# Side-chain changes in a minibinder against a Streptomyces I36 protein

The target is a peptidase inhibitor family I36 protein from Streptomyces.

Target sequence: MKDKMIISKRAVQTAVAVACAVFGLAGPASASTAGANACTSGNSCASISGLTGHAAANNNGADCAYKNLCLYTGTNYTGTRYDLYSCKTYYLLKWYGNGSYVNNETANAVANYYDENGGYLHSDVPGMKSGQMDYSPVWSVRNC

Starting binder sequence: MKKYKNRVEFKFKGVWYTIDIDMTKENMKELADLAKKGQSEELLEKQLKFLKKHGKLVGVKYE

Predicted complex (target, then binder):
Amino acid sequence: MKDKMIISKRAVQTAVAVACAVFGLAGPASASTAGANACTSGNSCASISGLTGHAAANNNGADCAYKNLCLYTGTNYTGTRYDLYSCKTYYLLKWYGNGSYVNNETANAVANYYDENGGYLHSDVPGMKSGQMDYSPVWSVRNC
Amino acid sequence: MKKYKNRVEFKFKGVWYTIDIDMTKENMKELADLAKKGQSEELLEKQLKFLKKHGKLVGVKYE
């Protein structure tokens, strides 16, 4: 029991509910009902767990440094850029709309994208980029 | 899921090729398998040819 990364479904569910209650409401609901439009569509509240975003340079993805998979909250390599360097699975939070990506990873580092049930959705490969990617079904990405 | 339409760009020998593509999950995995072999000029050319086979080349931009 102990080394099996205990994921408390209730605690996780509660934490997710609190994060989804970022629909206004870290901590309480602060009454916010569903500050709904701000964090229930589009990518304005999007983040990637464990990463800090950076303002995109708006140079067609040239700001994506070598060895990284870069995910952008805006289309055409705009908005906030997240740099995925380490080989692992990253979790996307509140990505509800179209964004973009640049795969500037090293050889053999294919990125695979998955839905909330772990179902395969999409791959991209080193040297590939796209100015429009529908992130709404995407729950996680493994950059290797 | 309904048809998924992508516009992708792929870099080969300093040139960006823009391809409108409707890749199935099977074709997407096949591209991934090619890419896992490496980034030699021969392998990158095979990947570009694969994208052109499953899409329509719509632009070329030189760097």

All structures and outcomes are computational predictions, and none has been confirmed by experiment.

## 1. A35F

After A35F, in helix 1, the binder is predicted to show a large loss in affinity relative to the starting design. Alanine rests against target V125. Phenylalanine keeps that contact and reaches target P126, but binder L31, F10 and E9 lose their links to target V125, G127 and Y77, respectively. The ring may be too bulky to let the helix lie close. The starting design remains the current lead.

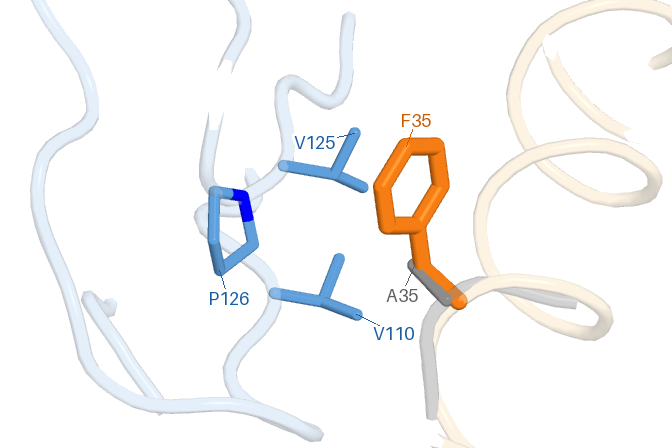
Binder change A35F near target V110, V125 and P126, with the old side chain in gray, the new one in orange and target residues in blue. Only one of the repeated predictions is pictured each time, with dashes for its possible hydrogen bonds; the description keeps to bonds found in a majority of the models.

## 2. N6Q

Following N6Q, in strand 1, the target is expected to be bound better than by the current lead. Asparagine has no lasting contact, whereas glutamine, longer by a methylene, hydrogen-bonds to target Y101 and lies against target S130. Binder M23 also meets target H122, although the hydrogen bonds to target Y77 and A107 disappear and binder F10 leaves target G127. The extra reach may contribute to the gain. N6Q is carried forward.

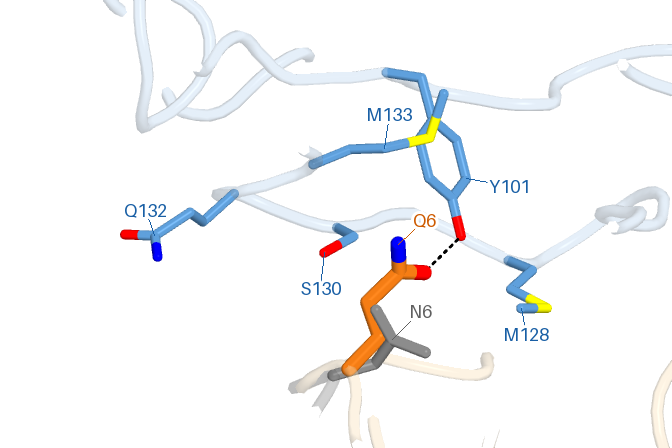
Binder change N6Q with target Y101, S130 and M133.

## 3. Q6D

With Q6D on the binder, predicted affinity roughly matches that of the current lead. The shorter, charged aspartate gives up target Y101 and S130, while binder E9 regains its hydrogen bond to target Y77 and binder F10 and W16 meet target G127. These gains may offset the losses, and the bond to Y101 appears dispensable. Q6 stays.

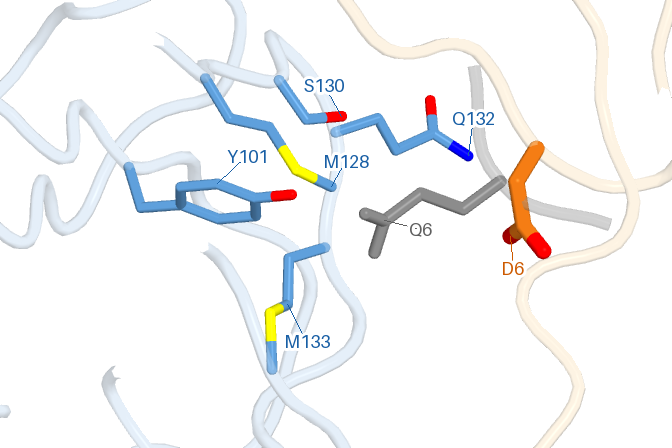
Binder change Q6D beside target Y101, S130 and M133.

## 4. M28R

M28R, in helix 1, is evaluated for its effect on binding, and the prediction is strongly unfavorable relative to the current lead. Methionine lies against target H122; with arginine, the binder cannot be placed reliably. A long, charged side chain is probably hard to accommodate against this target strand, though no dependable contacts are available to confirm it. M28 is retained.

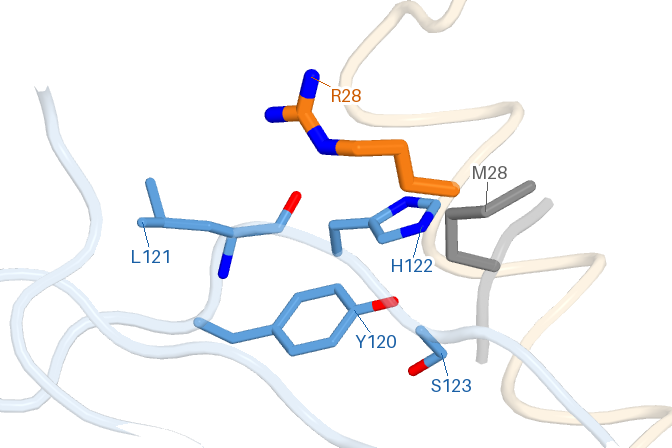
Binder change M28R with target Y120, L121, H122 and S123.

## 5. A35P

Against this target, the A35P variant is modelled as a far worse binder than the current lead. Alanine's contact with target V125 gives way to a glancing approach to target N108 and V125. Proline lacks the amide hydrogen needed for helical hydrogen bonding, so it may distort this part of helix 1. The change is dropped.

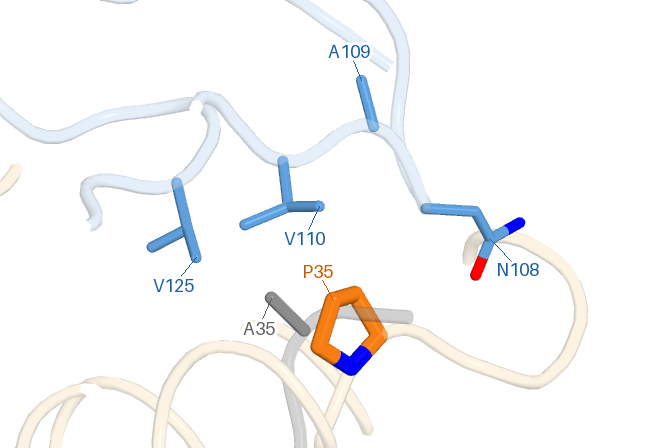
Binder change A35P near target N108, V110 and V125.

## 6. A35L

With A35L in place, the binder is expected to bind far worse than the current lead. Alanine sits against target V125, but the leucine variant has no dependable bound arrangement. Leucine is hydrophobic and well suited to helices, so its size is the likelier problem, as with phenylalanine. A35 stays.

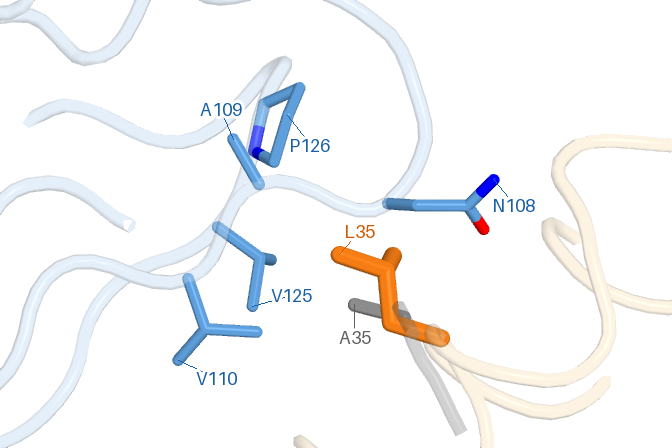
Binder change A35L among target N108, V110, V125 and P126.

## 7. W16D

After W16D, in strand 2, the binder shows a large computed loss in affinity relative to the current lead. Tryptophan lies against target K129, whereas aspartate finds no lasting partner. Binder E9 gains a salt bridge to that lysine, but neither this nor the other new contacts compensate. A broad ring against the lysine's hydrocarbon stem seems more useful here than a negative charge, and it may also support the binder's own sheet. W16 is kept.

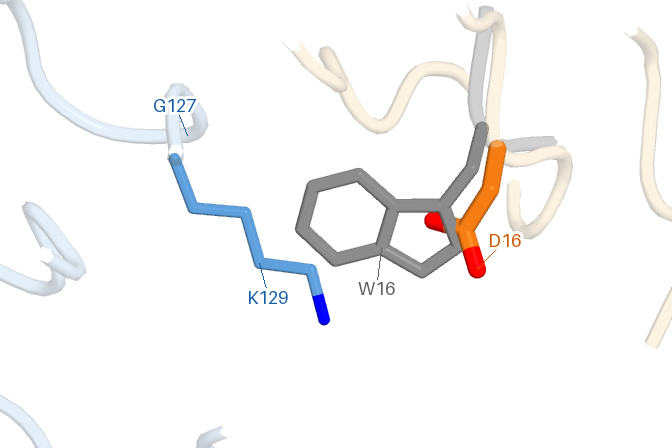
Binder change W16D with target G127 and K129.

## 8. K36G

Following K36G, in helix 1, the target is predicted to be bound worse than by the current lead. Lysine leans on target V110 and hydrogen-bonds through its backbone to target N108, while glycine only grazes both. Removing the side chain takes away packing surface, and the added flexibility may loosen the end of the helix. K36 remains.

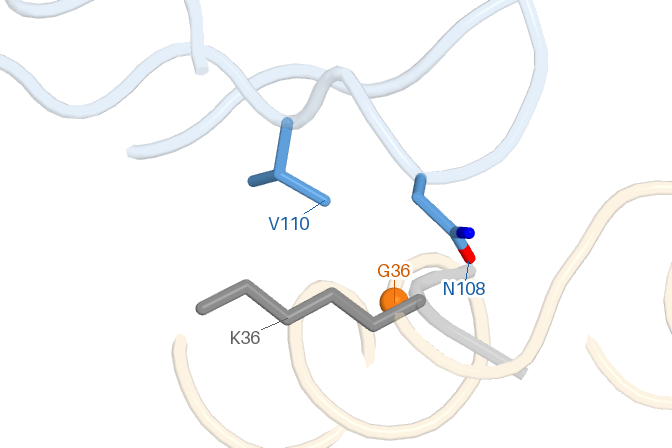
Binder change K36G beside target N108 and V110.

## 9. E9S, L31I and A35V

With E9S in strand 1 and L31I and A35V in helix 1, predicted affinity falls far below that of the current lead. In the lead, binder E9 pairs backbones with target K129, L31 contacts target V125 and M128, and A35 meets target V125. The variant cannot be positioned with confidence. Isoleucine and valine branch close to the backbone and could crowd the helix face, but no single change can be blamed. None is adopted.

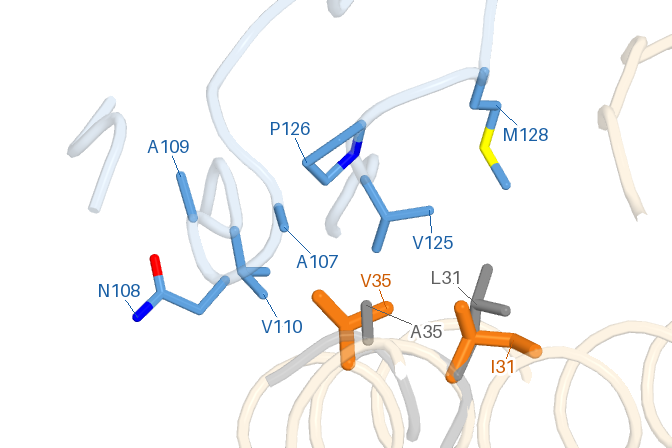
Binder changes A35V and L31I near target V110, V125, P126 and M128.

## 10. Q6F, M28H and Q47F

Q6F, M28H and Q47F are evaluated together, and the predicted effect on binding is strongly unfavorable against the current lead. Binder F6 trades target Y101 and S130 for H122. Binder H28 leaves that histidine and hydrogen-bonds to the target backbone at Y120 and L121. In helix 2, where glutamine only brushes target V125, F47 presses against target S123, V125 and M128.

The binder shifts, however, and its K11 loses backbone pairing with target G127. The new contacts may come at the expense of the original fit. The lead is unchanged.

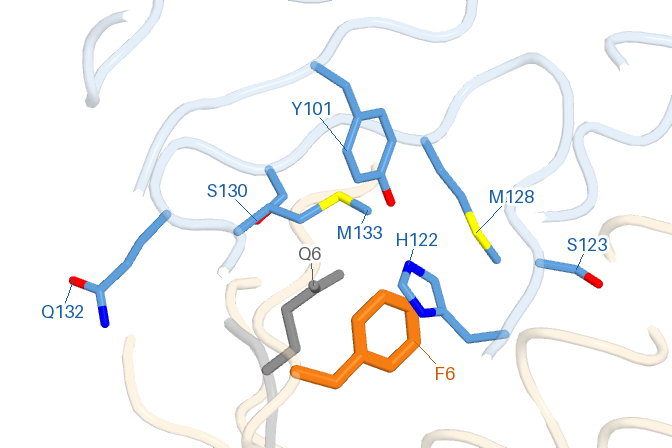
Binder change Q6F with target Y101, H122 and S130.

## 11. R7I, F10L and M23Q

The variant carrying R7I, F10L and M23Q is predicted to be a far worse binder than the current lead. In strand 1, I7 keeps the backbone bond to target S130 and adds pairing with target G131 and Q132, while L10 loses phenylalanine's contact with target M128. In strand 2, Q23 still meets target H122. Binder K11 and L31 release target G127 and V125, respectively.

Extra pairing at one end of strand 1 apparently fails to repay losses at the other, although the changes are not tested separately. All are set aside.

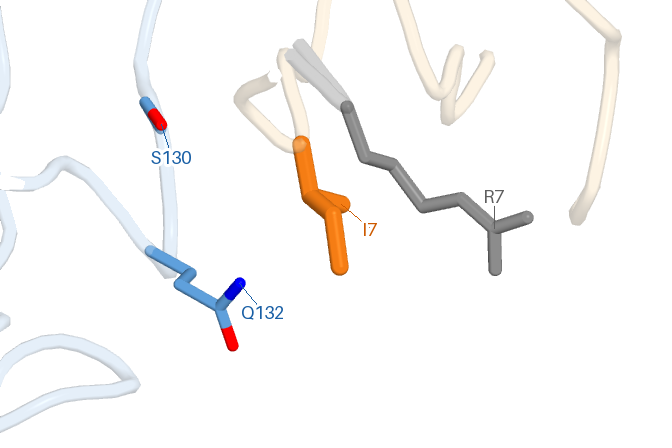
Binder change R7I beside target S130 and Q132.

## 12. E9Q, K11D and M28Y

With E9Q, K11D and M28Y in place, modelled binding is far weaker than for the current lead. Binder E9 and K11 pair with the backbone of target K129 and G127 in the lead, and M28 contacts target H122. No reliable complex emerges for the variant. Tyrosine may be too bulky, and aspartate generally suits strands poorly, but the cause is unresolved. The lead stands.

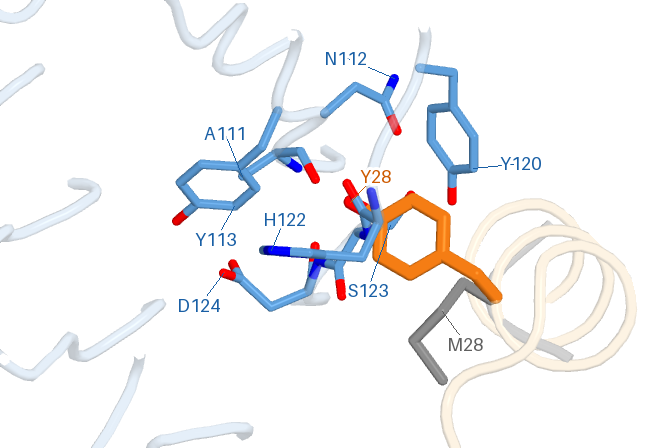
Binder change M28Y, with the variant superimposed on the earlier design's pose, near target Y113, Y120, H122 and S123.

## 13. R7Y, V8M and K25W

After R7Y and V8M in strand 1 and K25W in helix 1, a large loss in affinity is expected relative to the current lead. Each position keeps its partner, namely target S130, M128 and Y120, respectively. Elsewhere, binder Y4 engages target H122 as binder M23 and M28 leave it, and binder L31 loses target M128. The new side chains may disturb neighboring packing, but their own contacts do not explain the loss. None is kept.

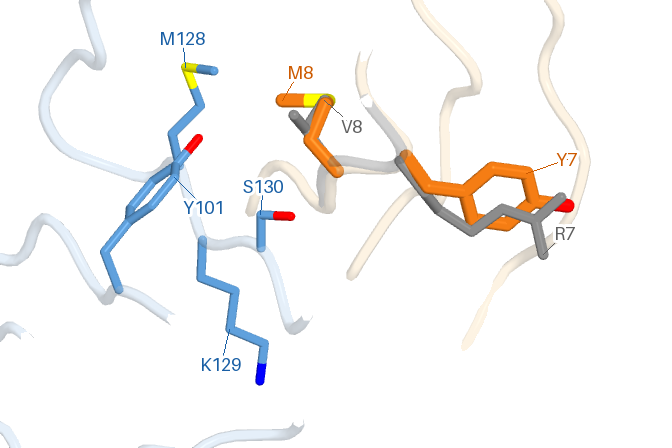
Binder changes V8M and R7Y with target Y101, M128, K129 and S130.

## 14. K11L, D22S and L44K

Following K11L, D22S and L44K, the target is predicted to be bound better than by the current lead. Binder L11 preserves the backbone pairing with target G127. Position 22, in strand 2, has no lasting target contact before or after, and K44, in helix 2, just reaches target P126 and G127, which leucine does not.

The clearer differences lie elsewhere: binder Y4, M28 and Q39 gain contacts with target H122, S123 and P126, respectively, while binder M23 and L31 leave target H122 and M128. The benefit may therefore be indirect, and it cannot be assigned to one change. All three are carried forward alongside N6Q.

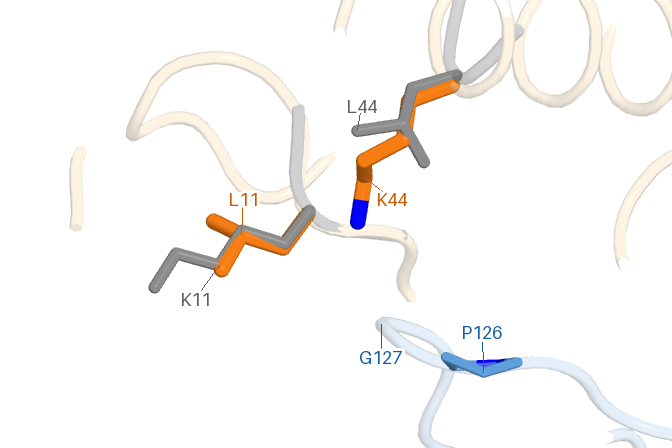
Binder changes K11L and L44K near target P126 and G127.

## 15. M28A

With M28A on the binder, computed affinity is about level with that of the current lead. Methionine spans target Y120, H122 and S123, whereas alanine reaches only Y120, and binder L51 loses target M128. Methionine's wider contact thus seems to add little. The earlier result with arginine more likely reflects added bulk or charge than the loss of methionine. The lead keeps M28.

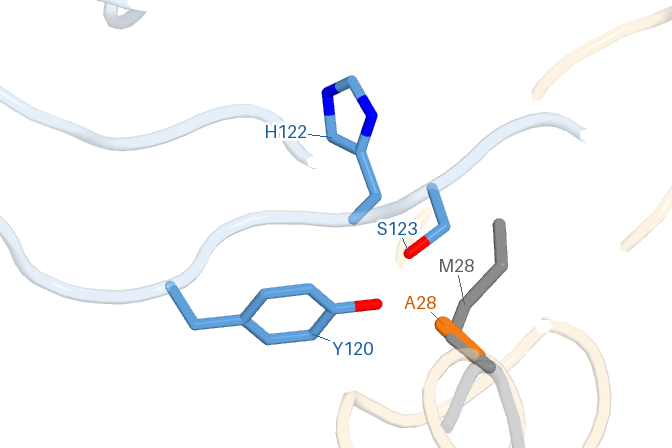
Binder change M28A beside target Y120, H122 and S123.

## 16. K25R

K25R is evaluated against the current lead, and its predicted effect on binding is about neutral. Lysine rests on target Y120 and hydrogen-bonds to its backbone. Arginine keeps the packing without the bond, which suggests that a similarly long, positive side chain can serve and that the bond is not essential. K25 stays.

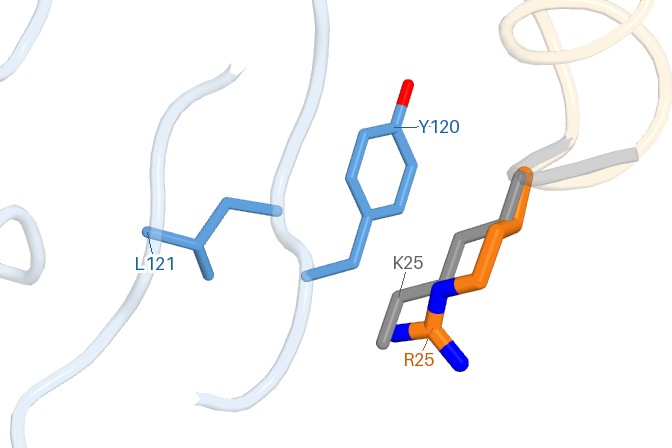
Binder change K25R with target Y120 and L121.

## 17. Y4R, Q6I and Q47W

The variant with Y4R, Q6I and Q47W is modelled as a far worse binder than the current lead. Position 4, in strand 1, moves from target H122 to L121 and hydrogen-bonds to its backbone. Binder I6 gives up target Y101 and S130, keeping M133 and adding H122. Binder W47 covers target S123, V125 and M128, where glutamine only skims V125.

The binder shifts, and its K25 loses target Y120. Variant 10 also shifts with an aromatic residue at binder position 47, so a ring there may act as a wedge. Both variants also make position 6 hydrophobic, however, which leaves the cause open. These changes are not adopted.

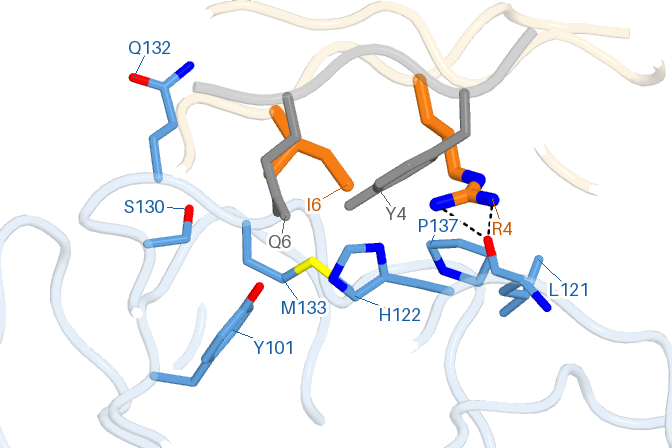
Binder changes Q6I and Y4R near target Y101, L121, H122, S130 and M133.

## Final design and the target's preferences

The best design overall is variant 14, which carries N6Q, K11L, D22S and L44K. It is predicted to bind far better than the starting design, and its interface is modelled with confidence.

Final binder sequence: MKKYKQRVEFLFKGVWYTIDISMTKENMKELADLAKKGQSEELKEKQLKFLKKHGKLVGVKYE

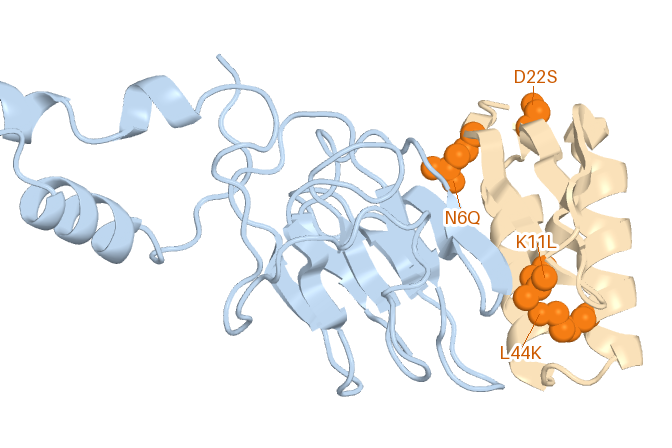
The whole final complex, with the target in pale blue, the binder in pale orange and side chains that differ from the start as orange spheres.

The predictions favor a binder whose first strand runs along target G127 to S130, held by backbone hydrogen bonds from binder positions 7, 9 and 11. Hydrophobic V8, F10 and L51 on the binder gather around target M128, and aromatic W16 covers target K129. Binder position 6 does about equally well with glutamine or aspartate, and position 11 keeps its pairing with either lysine or leucine.

Helix 1 supplies the other main surface. Binder L31 and A35 meet target V125, and alanine is preferred at 35 over every replacement tried. Binder A32 and K36 lie against target V110, while K25, M28 and K29 contact target Y120. Position 25 accepts lysine or arginine, and position 28 methionine or alanine.

The predictions disfavor bulky residues or proline at binder position 35, arginine at 28, aspartate at 16 and glycine at 36. Aromatic rings at 28 and 47 also warrant caution, although they appear only in combination with other changes. Overall, the favored designs preserve the strand pairing and the close fit of helix 1, and new contacts do not appear to repay disturbing either.